Student: The target is a protein-disulfide reductase from Aphanomyces, possibly just one domain: MWTELFGDQLLVHSTKQSSTVPTSTVLEGKVIVGLYFSAHWCTPCREFTPVLAAMYAKVVALHPEFEIVYISSDQSPGQFDATFDSMPFPALPYVNRDIKAELVASFNVPWVPFLVFVDAVGNVIERDGRRLFVSAKSVDTVWDSLSNPAMM

The starting binder is a nanobody, numbered sequentially along its chain: EVQLVESGGGLVQPGGSLRLSCAASGRTNPTILQGWYRQAPGKGRELVAGIYALNDRKGYADSVKGRFTISRDNAKNTLYLQMNSLRPEDTAVYYCAFLVLDESPKKIRVIYYWGQGTLVTVSS

In silico complex, binder last:
């Protein structure tokens, strides 16, 4: 279940007073979720994030069962806010540093930027999402790769 | 900017029907999802029904399948939820939501636009 992975609430862009909503509200019906580990201080992240955002917009418009969640390695809430403001997808709330640490350990996250895709059971579908998104020529290439992962 | 105004809520007996409307104004394209959510007292907000804008596919929560029907009128820019065979557990504030892909020159963001909500009370 997604709440076992992300806890009870995620941060979304909204026009209401609260930007946090239940994880189930955001991730209900999602079968492929990317965990995007990134930070404002990271120059390669700032170069990759626009590439990711552009393709994300195309994928999510065609495949509503797809989502990405930003997992911040920023060093302050202010850096987090600035970074999240430039991203199209939901984020793990910055205060949940314990959940962030558990995710880093569980997925053996070596550096940022790091993008890993998992299914609803928690199995890793694609460990090198950065390479997938940088090299992909189309939405179909990204989606086919994620929905039909290679035999390991 | 998108503004959403819900109407049609009220008090109804079990087994009754209500039709909710969500009038949208402002920029509504492109959207990813147009949907109805509900929040019962002391509970989280849950998706009830949605229409995915690109392919017009409709989705329903298991608890409302066969009883609720989502539809939209693009000419009136209005989203509807027909609620039949209402039960006490359907009592909640119902929110219309549009998930809008905002592609400004410098930022791409998926923004959740919410209405103010309309109360539906189903009591015996």
């Amino acid at each position: 279940m997604w709440t076992e992975l992300f806890g009870d609430q995620l941060l979304v862009h909204s026009t209401k007073q609260s930007s946090t909503v239940p994880t189930s509200t955001v991730l209900e019906g999602k079968v492929i979720v990317g965990l995007y580990f990134s930070a404002h201080w990271c120059t390669p992240c700032r170069e990759f994030t626009p590439v990711l955002a552009a393709m994300y917009a195309k994928v999510v418009a065609l495949h509503p069962e797809f989502e990405i969640v930003y997992i911040s390695s920023d060093q302050s809430p202010g850096q987090f806010d600035a970074t999240f403001d430039s991203m199209p997808f939901p984020a793990l709330p910055y205060v949940n540093r314990d959940i962030k640490a558990e995710l880093v350990a569980s997925f053996n996250v070596p550096w940022v930027p790091f993008l890993v895709f998992v299914d609803a059971v928690g199995n890793v579908i694609e460990r090198d999402g950065r390479r997938l998104f940088v090299s992909a020529k189309s939405v179909d290439t990204v989606w086919d790769s994620l929905s039909n992962p290679a035999m390991m | 900017e998108v503004q959403l105004v819900e109407s049609g809520g009220g008090l109804v007996q079990p087994g009754g029907s209500l039709r909710l409307s969500c009038a949208a104004s402002g920029r509504t394209n492109p959207t990813i999802l147009q949907g109805w959510y509900r929040q019962a007292p002391g509970k989280g907000r849950e998706l009830v029904a949605g229409i995915y804008a690109l392919n017009d596919r409709k989705g329903y929560a298991d608890s409302v399948k066969g009883r609720f029907t989502i539809s939209r009128d693009n000419a009136k820019n209005t989203l509807y939820l027909q609620m039949n065979s209402l039960r006490p557990e359907d009592t909640a504030v119902y929110y219309c939501a549009f998930l809008v892909l905002d592609e400004s020159p410098k930022k791409i963001r998926v923004i959740y636009y919410w209405g103010q909500g309309t109360l539906v009370t189903v009591s015996s």

Where does it sit?

Tutor: On a target surface that includes the stretch from V12 to K16, T25, the helix from A53 to L62, and P64, D85 and P88. The nanobody's CDR3 makes most of the contacts. Structures and binding changes alike are predicted and scored by computer, with no laboratory measurement.

Student: The first round is I111T, in CDR3, where isoleucine only grazes target H13 and T15. What happens?

Tutor: It is superior by the score and is carried forward. Threonine packs against target S14, and a smaller, polar side chain probably suits this polar stretch.

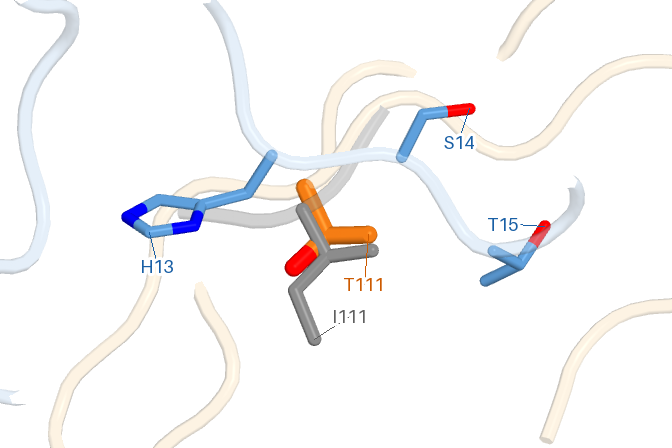
I111T beside target H13, S14 and T15, with the old side chain gray, the new one orange and target residues blue. Throughout, dashed lines are the polar contacts of just the one model drawn; the text follows the consensus of the predictions, so the two can differ.

Student: Next door, V110 rests on target Y56 and forms a backbone hydrogen bond with P88. What about V110I?

Tutor: It is predicted to bind more weakly, so valine stays. Isoleucine keeps both contacts, leaving the cause unclear, though space may be tight.

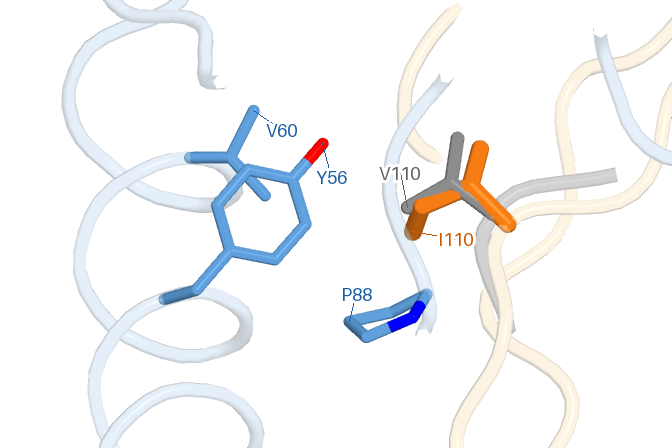
V110I with target Y56, V60 and P88.

Student: In CDR2, L54 leans on target L62. How does L54I fare?

Tutor: Predicted binding is tighter, and it joins T111 in the best design so far. Isoleucine packs on target P64, perhaps because its earlier branch fits that nonpolar ring.

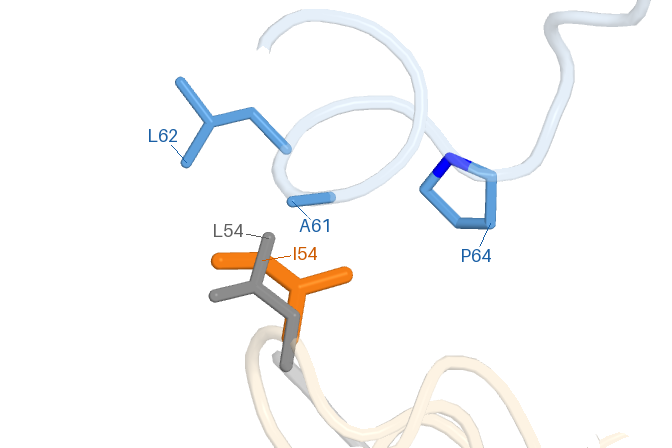
L54I with target A61, L62 and P64.

Student: CDR3's Y112 packs on target V12 and pairs its backbone with H13 and T15. And Y112H?

Tutor: It is far inferior by the score. No reliable binding arrangement emerges, so I can only infer that the smaller, more polar ring covers V12 poorly.

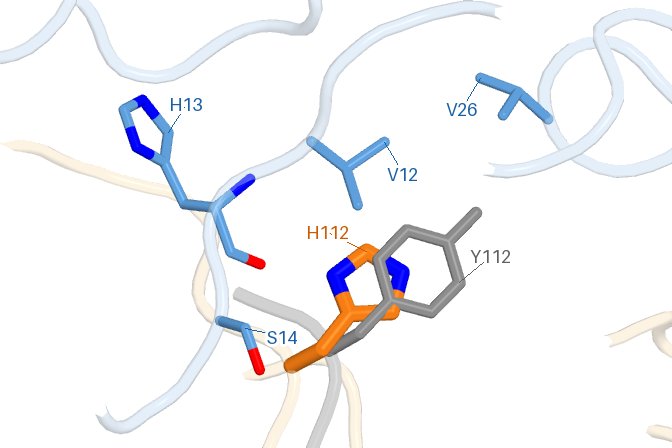
Y112H with target V12, H13, S14 and V26.

Student: What does V110G do to the position beside target Y56 and P88?

Tutor: Predicted binding is much weaker, and the complex is uncertain. Glycine has no side chain to offer Y56, and its flexibility may loosen the backbone pairing with P88.

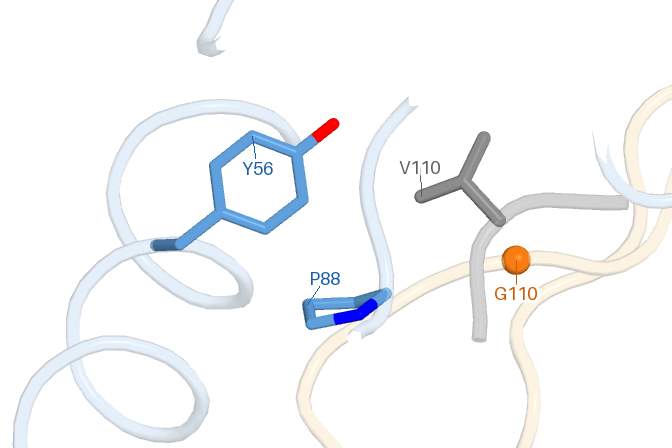
V110G laid onto the earlier design's pose, with target Y56 and P88.

Student: L101, in CDR3, lies against A57 on the target helix. How about L101K?

Tutor: By the score it is far inferior, with no dependable placement of the binder. A charge is probably costly against this nonpolar patch.

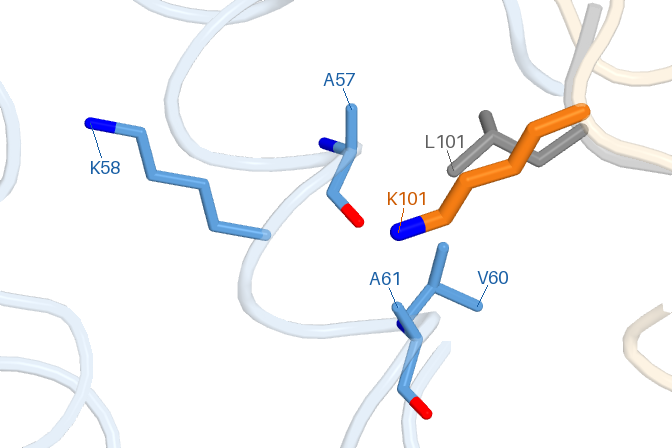
L101K laid onto the earlier design's pose, with target A57, K58, V60 and A61.

Student: CDR3's R109 packs on target H13 and D85, with a salt bridge to D85 and a hydrogen bond to its backbone. What comes of R109F?

Tutor: It is predicted to bind more weakly. Phenylalanine packs on target H13, D85 and M87, but that apparently cannot repay the lost polar bonds.

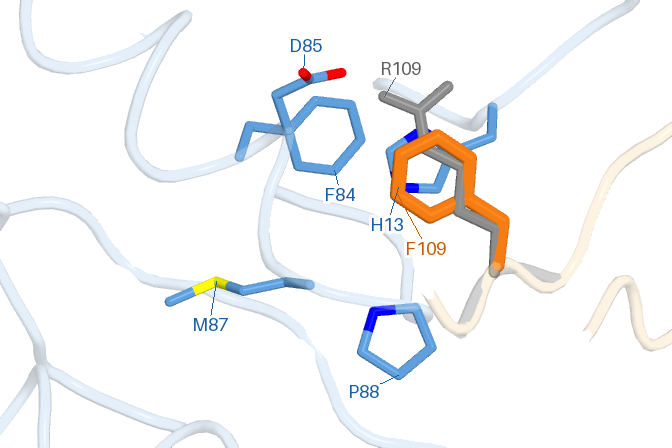
R109F with target H13, F84, D85, M87 and P88.

Student: And R109N, at that same contact with target H13 and D85?

Tutor: That is far inferior by the score, so arginine stays. Asparagine only brushes target H13, D85, M87 and P88, although binder V110 gains packing on P88. Short and neutral, it seems to lose both the salt bridge and the packing that phenylalanine preserves.

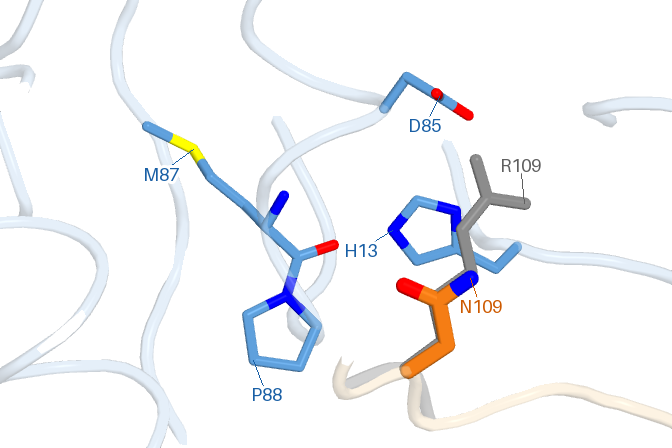
R109N with target H13, D85, M87 and P88.

Student: Back in CDR2, I54 sits on target P64. What about I54Y?

Tutor: Predicted binding becomes much weaker. Tyrosine reaches target L62 as well as P64, and binder T111 picks up H13, so the contacts don't explain the loss. The ring may be too bulky.

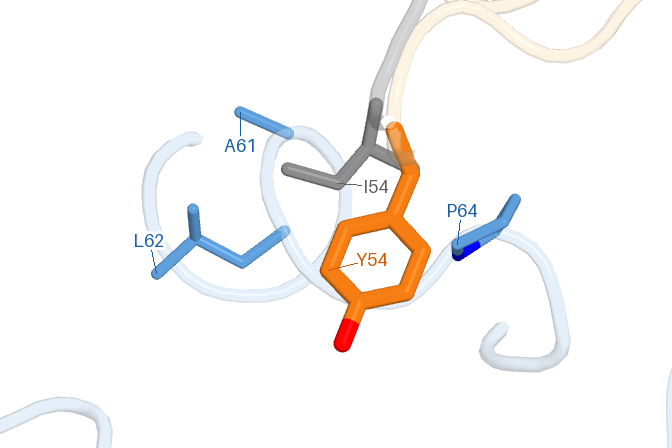
I54Y with target A61, L62 and P64.

Student: T111 packs on target S14. How does T111D compare?

Tutor: It is far inferior by the score. Aspartate scarcely meets target H13 and S14, while binder R109 gains a hydrogen bond to H13 and loses the one to D85's backbone. The new charge may distract that arginine.

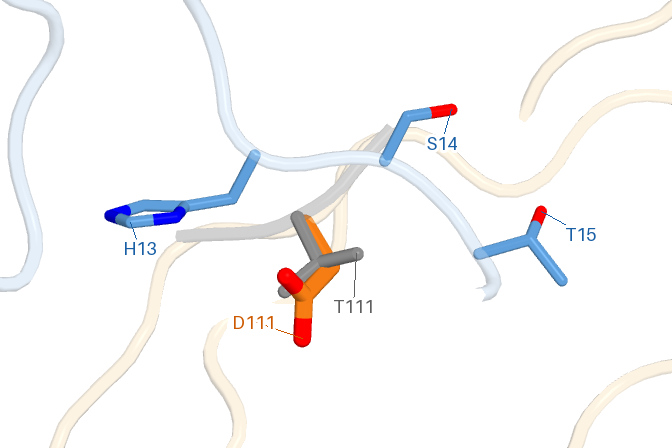
T111D with target H13, S14 and T15.

Student: CDR3's I108 nestles among target A53, A54 and P88. What happens with I108H?

Tutor: The variant is predicted to bind more weakly. Histidine keeps those neighbors and adds target A57, but a polar ring probably suits this nonpolar surface less well.

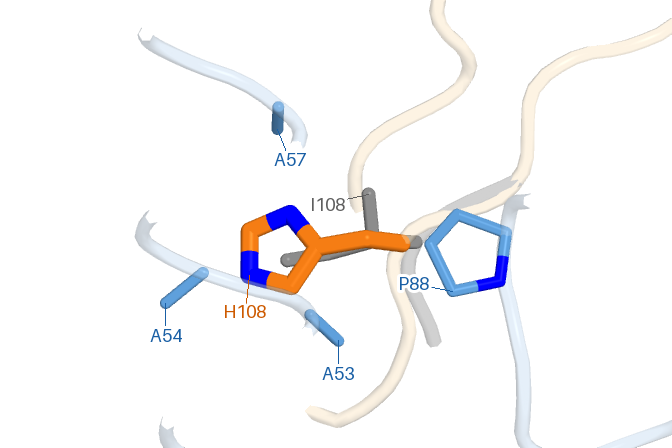
I108H with target A53, A54, A57 and P88.

Student: N55, in CDR2, has no lasting contact with the target. Does N55D matter?

Tutor: It is superior by the score and enters the best design so far. Aspartate makes no steady contact either, though binder T111 now packs on target H13. The effect may be indirect, and the contacts don't establish a cause.

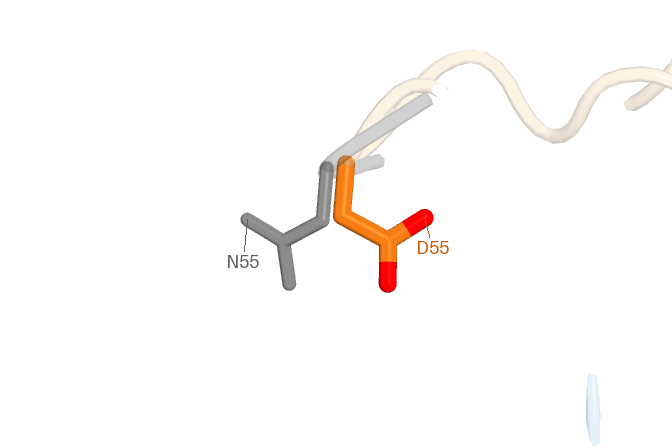
N55D, with no target residue close enough to draw.

Student: CDR3's S104 also lacks a consistent target partner. What about S104T?

Tutor: The score is essentially unchanged, and serine stays. Threonine finds no regular partner either, so its extra methyl probably has little to affect.

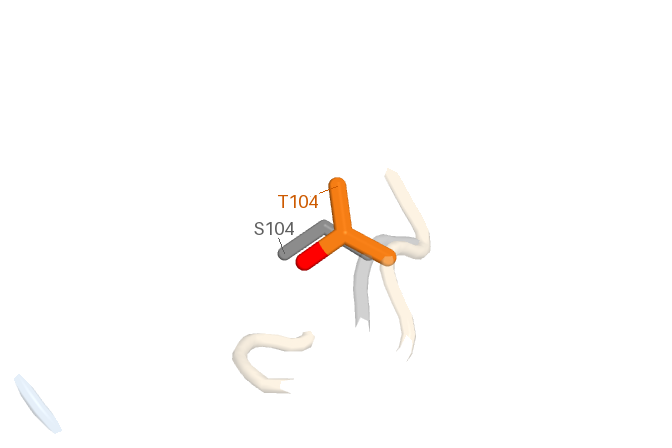
S104T, with no target residue near enough to show.

Student: Y112 now packs on target V12 and S14, still pairing with the H13 and T15 backbone. How does Y112W do?

Tutor: It is predicted to bind much more weakly. Tryptophan keeps the pairing and touches target V12, T25 and V26, but its S14 packing is gone, and binder T111 loses H13. The larger ring may nudge the loop out of place.

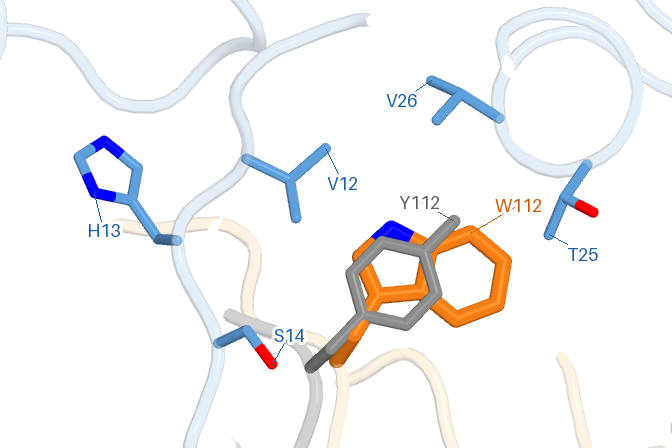
Y112W with target V12, H13, S14, T25 and V26.

Student: In CDR2, Y52 rests against target P64. And Y52R?

Tutor: Predicted binding is about the same, so tyrosine remains. Arginine keeps P64 and adds a salt bridge to target E65. Such a bridge may earn little if water competes for both charges.

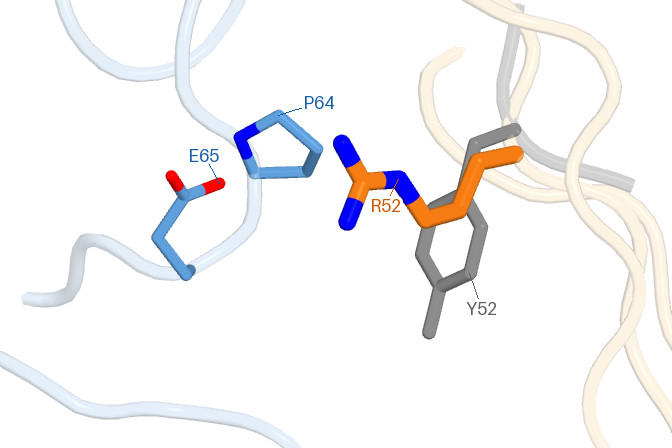
Y52R with target P64 and E65.

Student: What about Y112S, replacing the ring that lies on target V12 and S14?

Tutor: It is far inferior by the score and yields no trustworthy pose. With histidine and tryptophan also faring badly, the site seems to need tyrosine's particular size and shape.

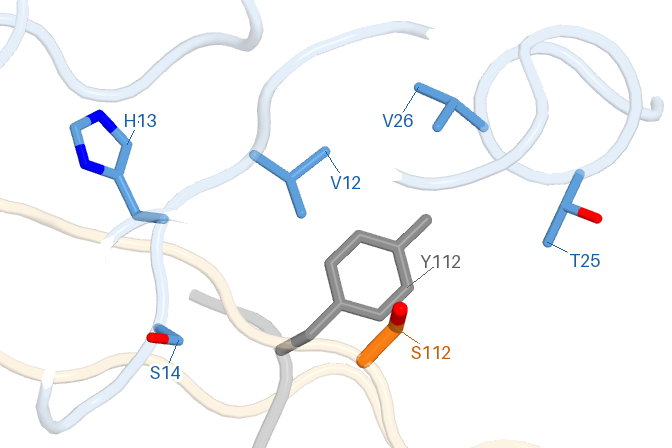
Y112S with target V12, H13, S14, T25 and V26.

Student: CDR2's R57 makes only glancing contact with target P64. What does R57N do?

Tutor: Predicted binding is much weaker, and the binder's placement becomes uncertain. So faint a contact doesn't explain that, though arginine might support the loop's shape.

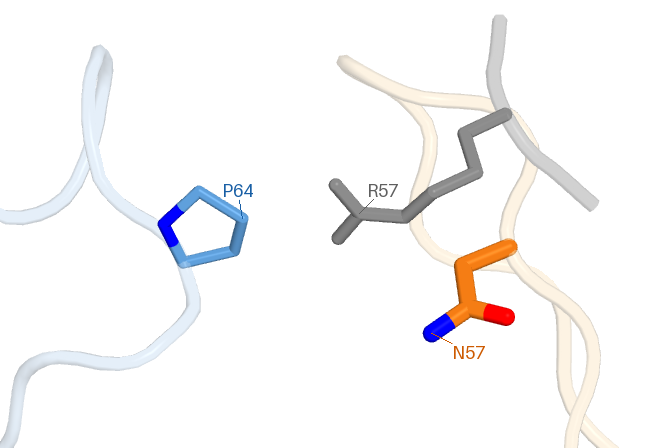
R57N with target P64.

Student: Which design is best overall?

Tutor: The one carrying L54I+N55D+I111T, which is far superior to the start by the score and has a confidently predicted interface: EVQLVESGGGLVQPGGSLRLSCAASGRTNPTILQGWYRQAPGKGRELVAGIYAIDDRKGYADSVKGRFTISRDNAKNTLYLQMNSLRPEDTAVYYCAFLVLDESPKKIRVTYYWGQGTLVTVSS

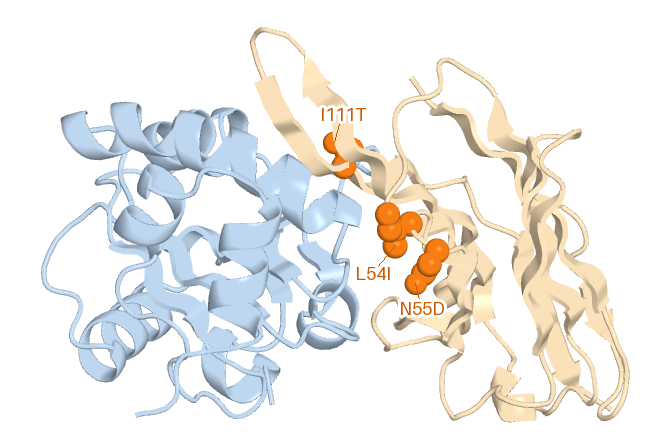
The final complex, with the target pale blue, the binder pale orange and side chains that differ from the start as orange spheres.

Student: So what does this target want from a binder?

Tutor: The predictions favor a closely fitted CDR3, its backbone paired with target H13, T15 and P88. On the binder, they prefer aliphatic L101 and I108 against the helix's alanines, valine at 110 against Y56, and the long, positive R109 reaching D85. Along the target's V12 to T15 stretch, they favor small, neutral threonine at 111 and tyrosine at 112.

In CDR2, they favor isoleucine at 54 against target L62 and P64, plus D55 and R57 for unclear reasons. Position 52 accepts tyrosine or arginine. Binder I32, K107, Y113 and the framework also touch the target, but their preferences are untested.

The predictions argue against charged or polar groups on the nonpolar helix face, an acid at 111, extra bulk at 54, and resizing 110 or 112 in either direction. Added contacts alone do not guarantee tighter predicted binding.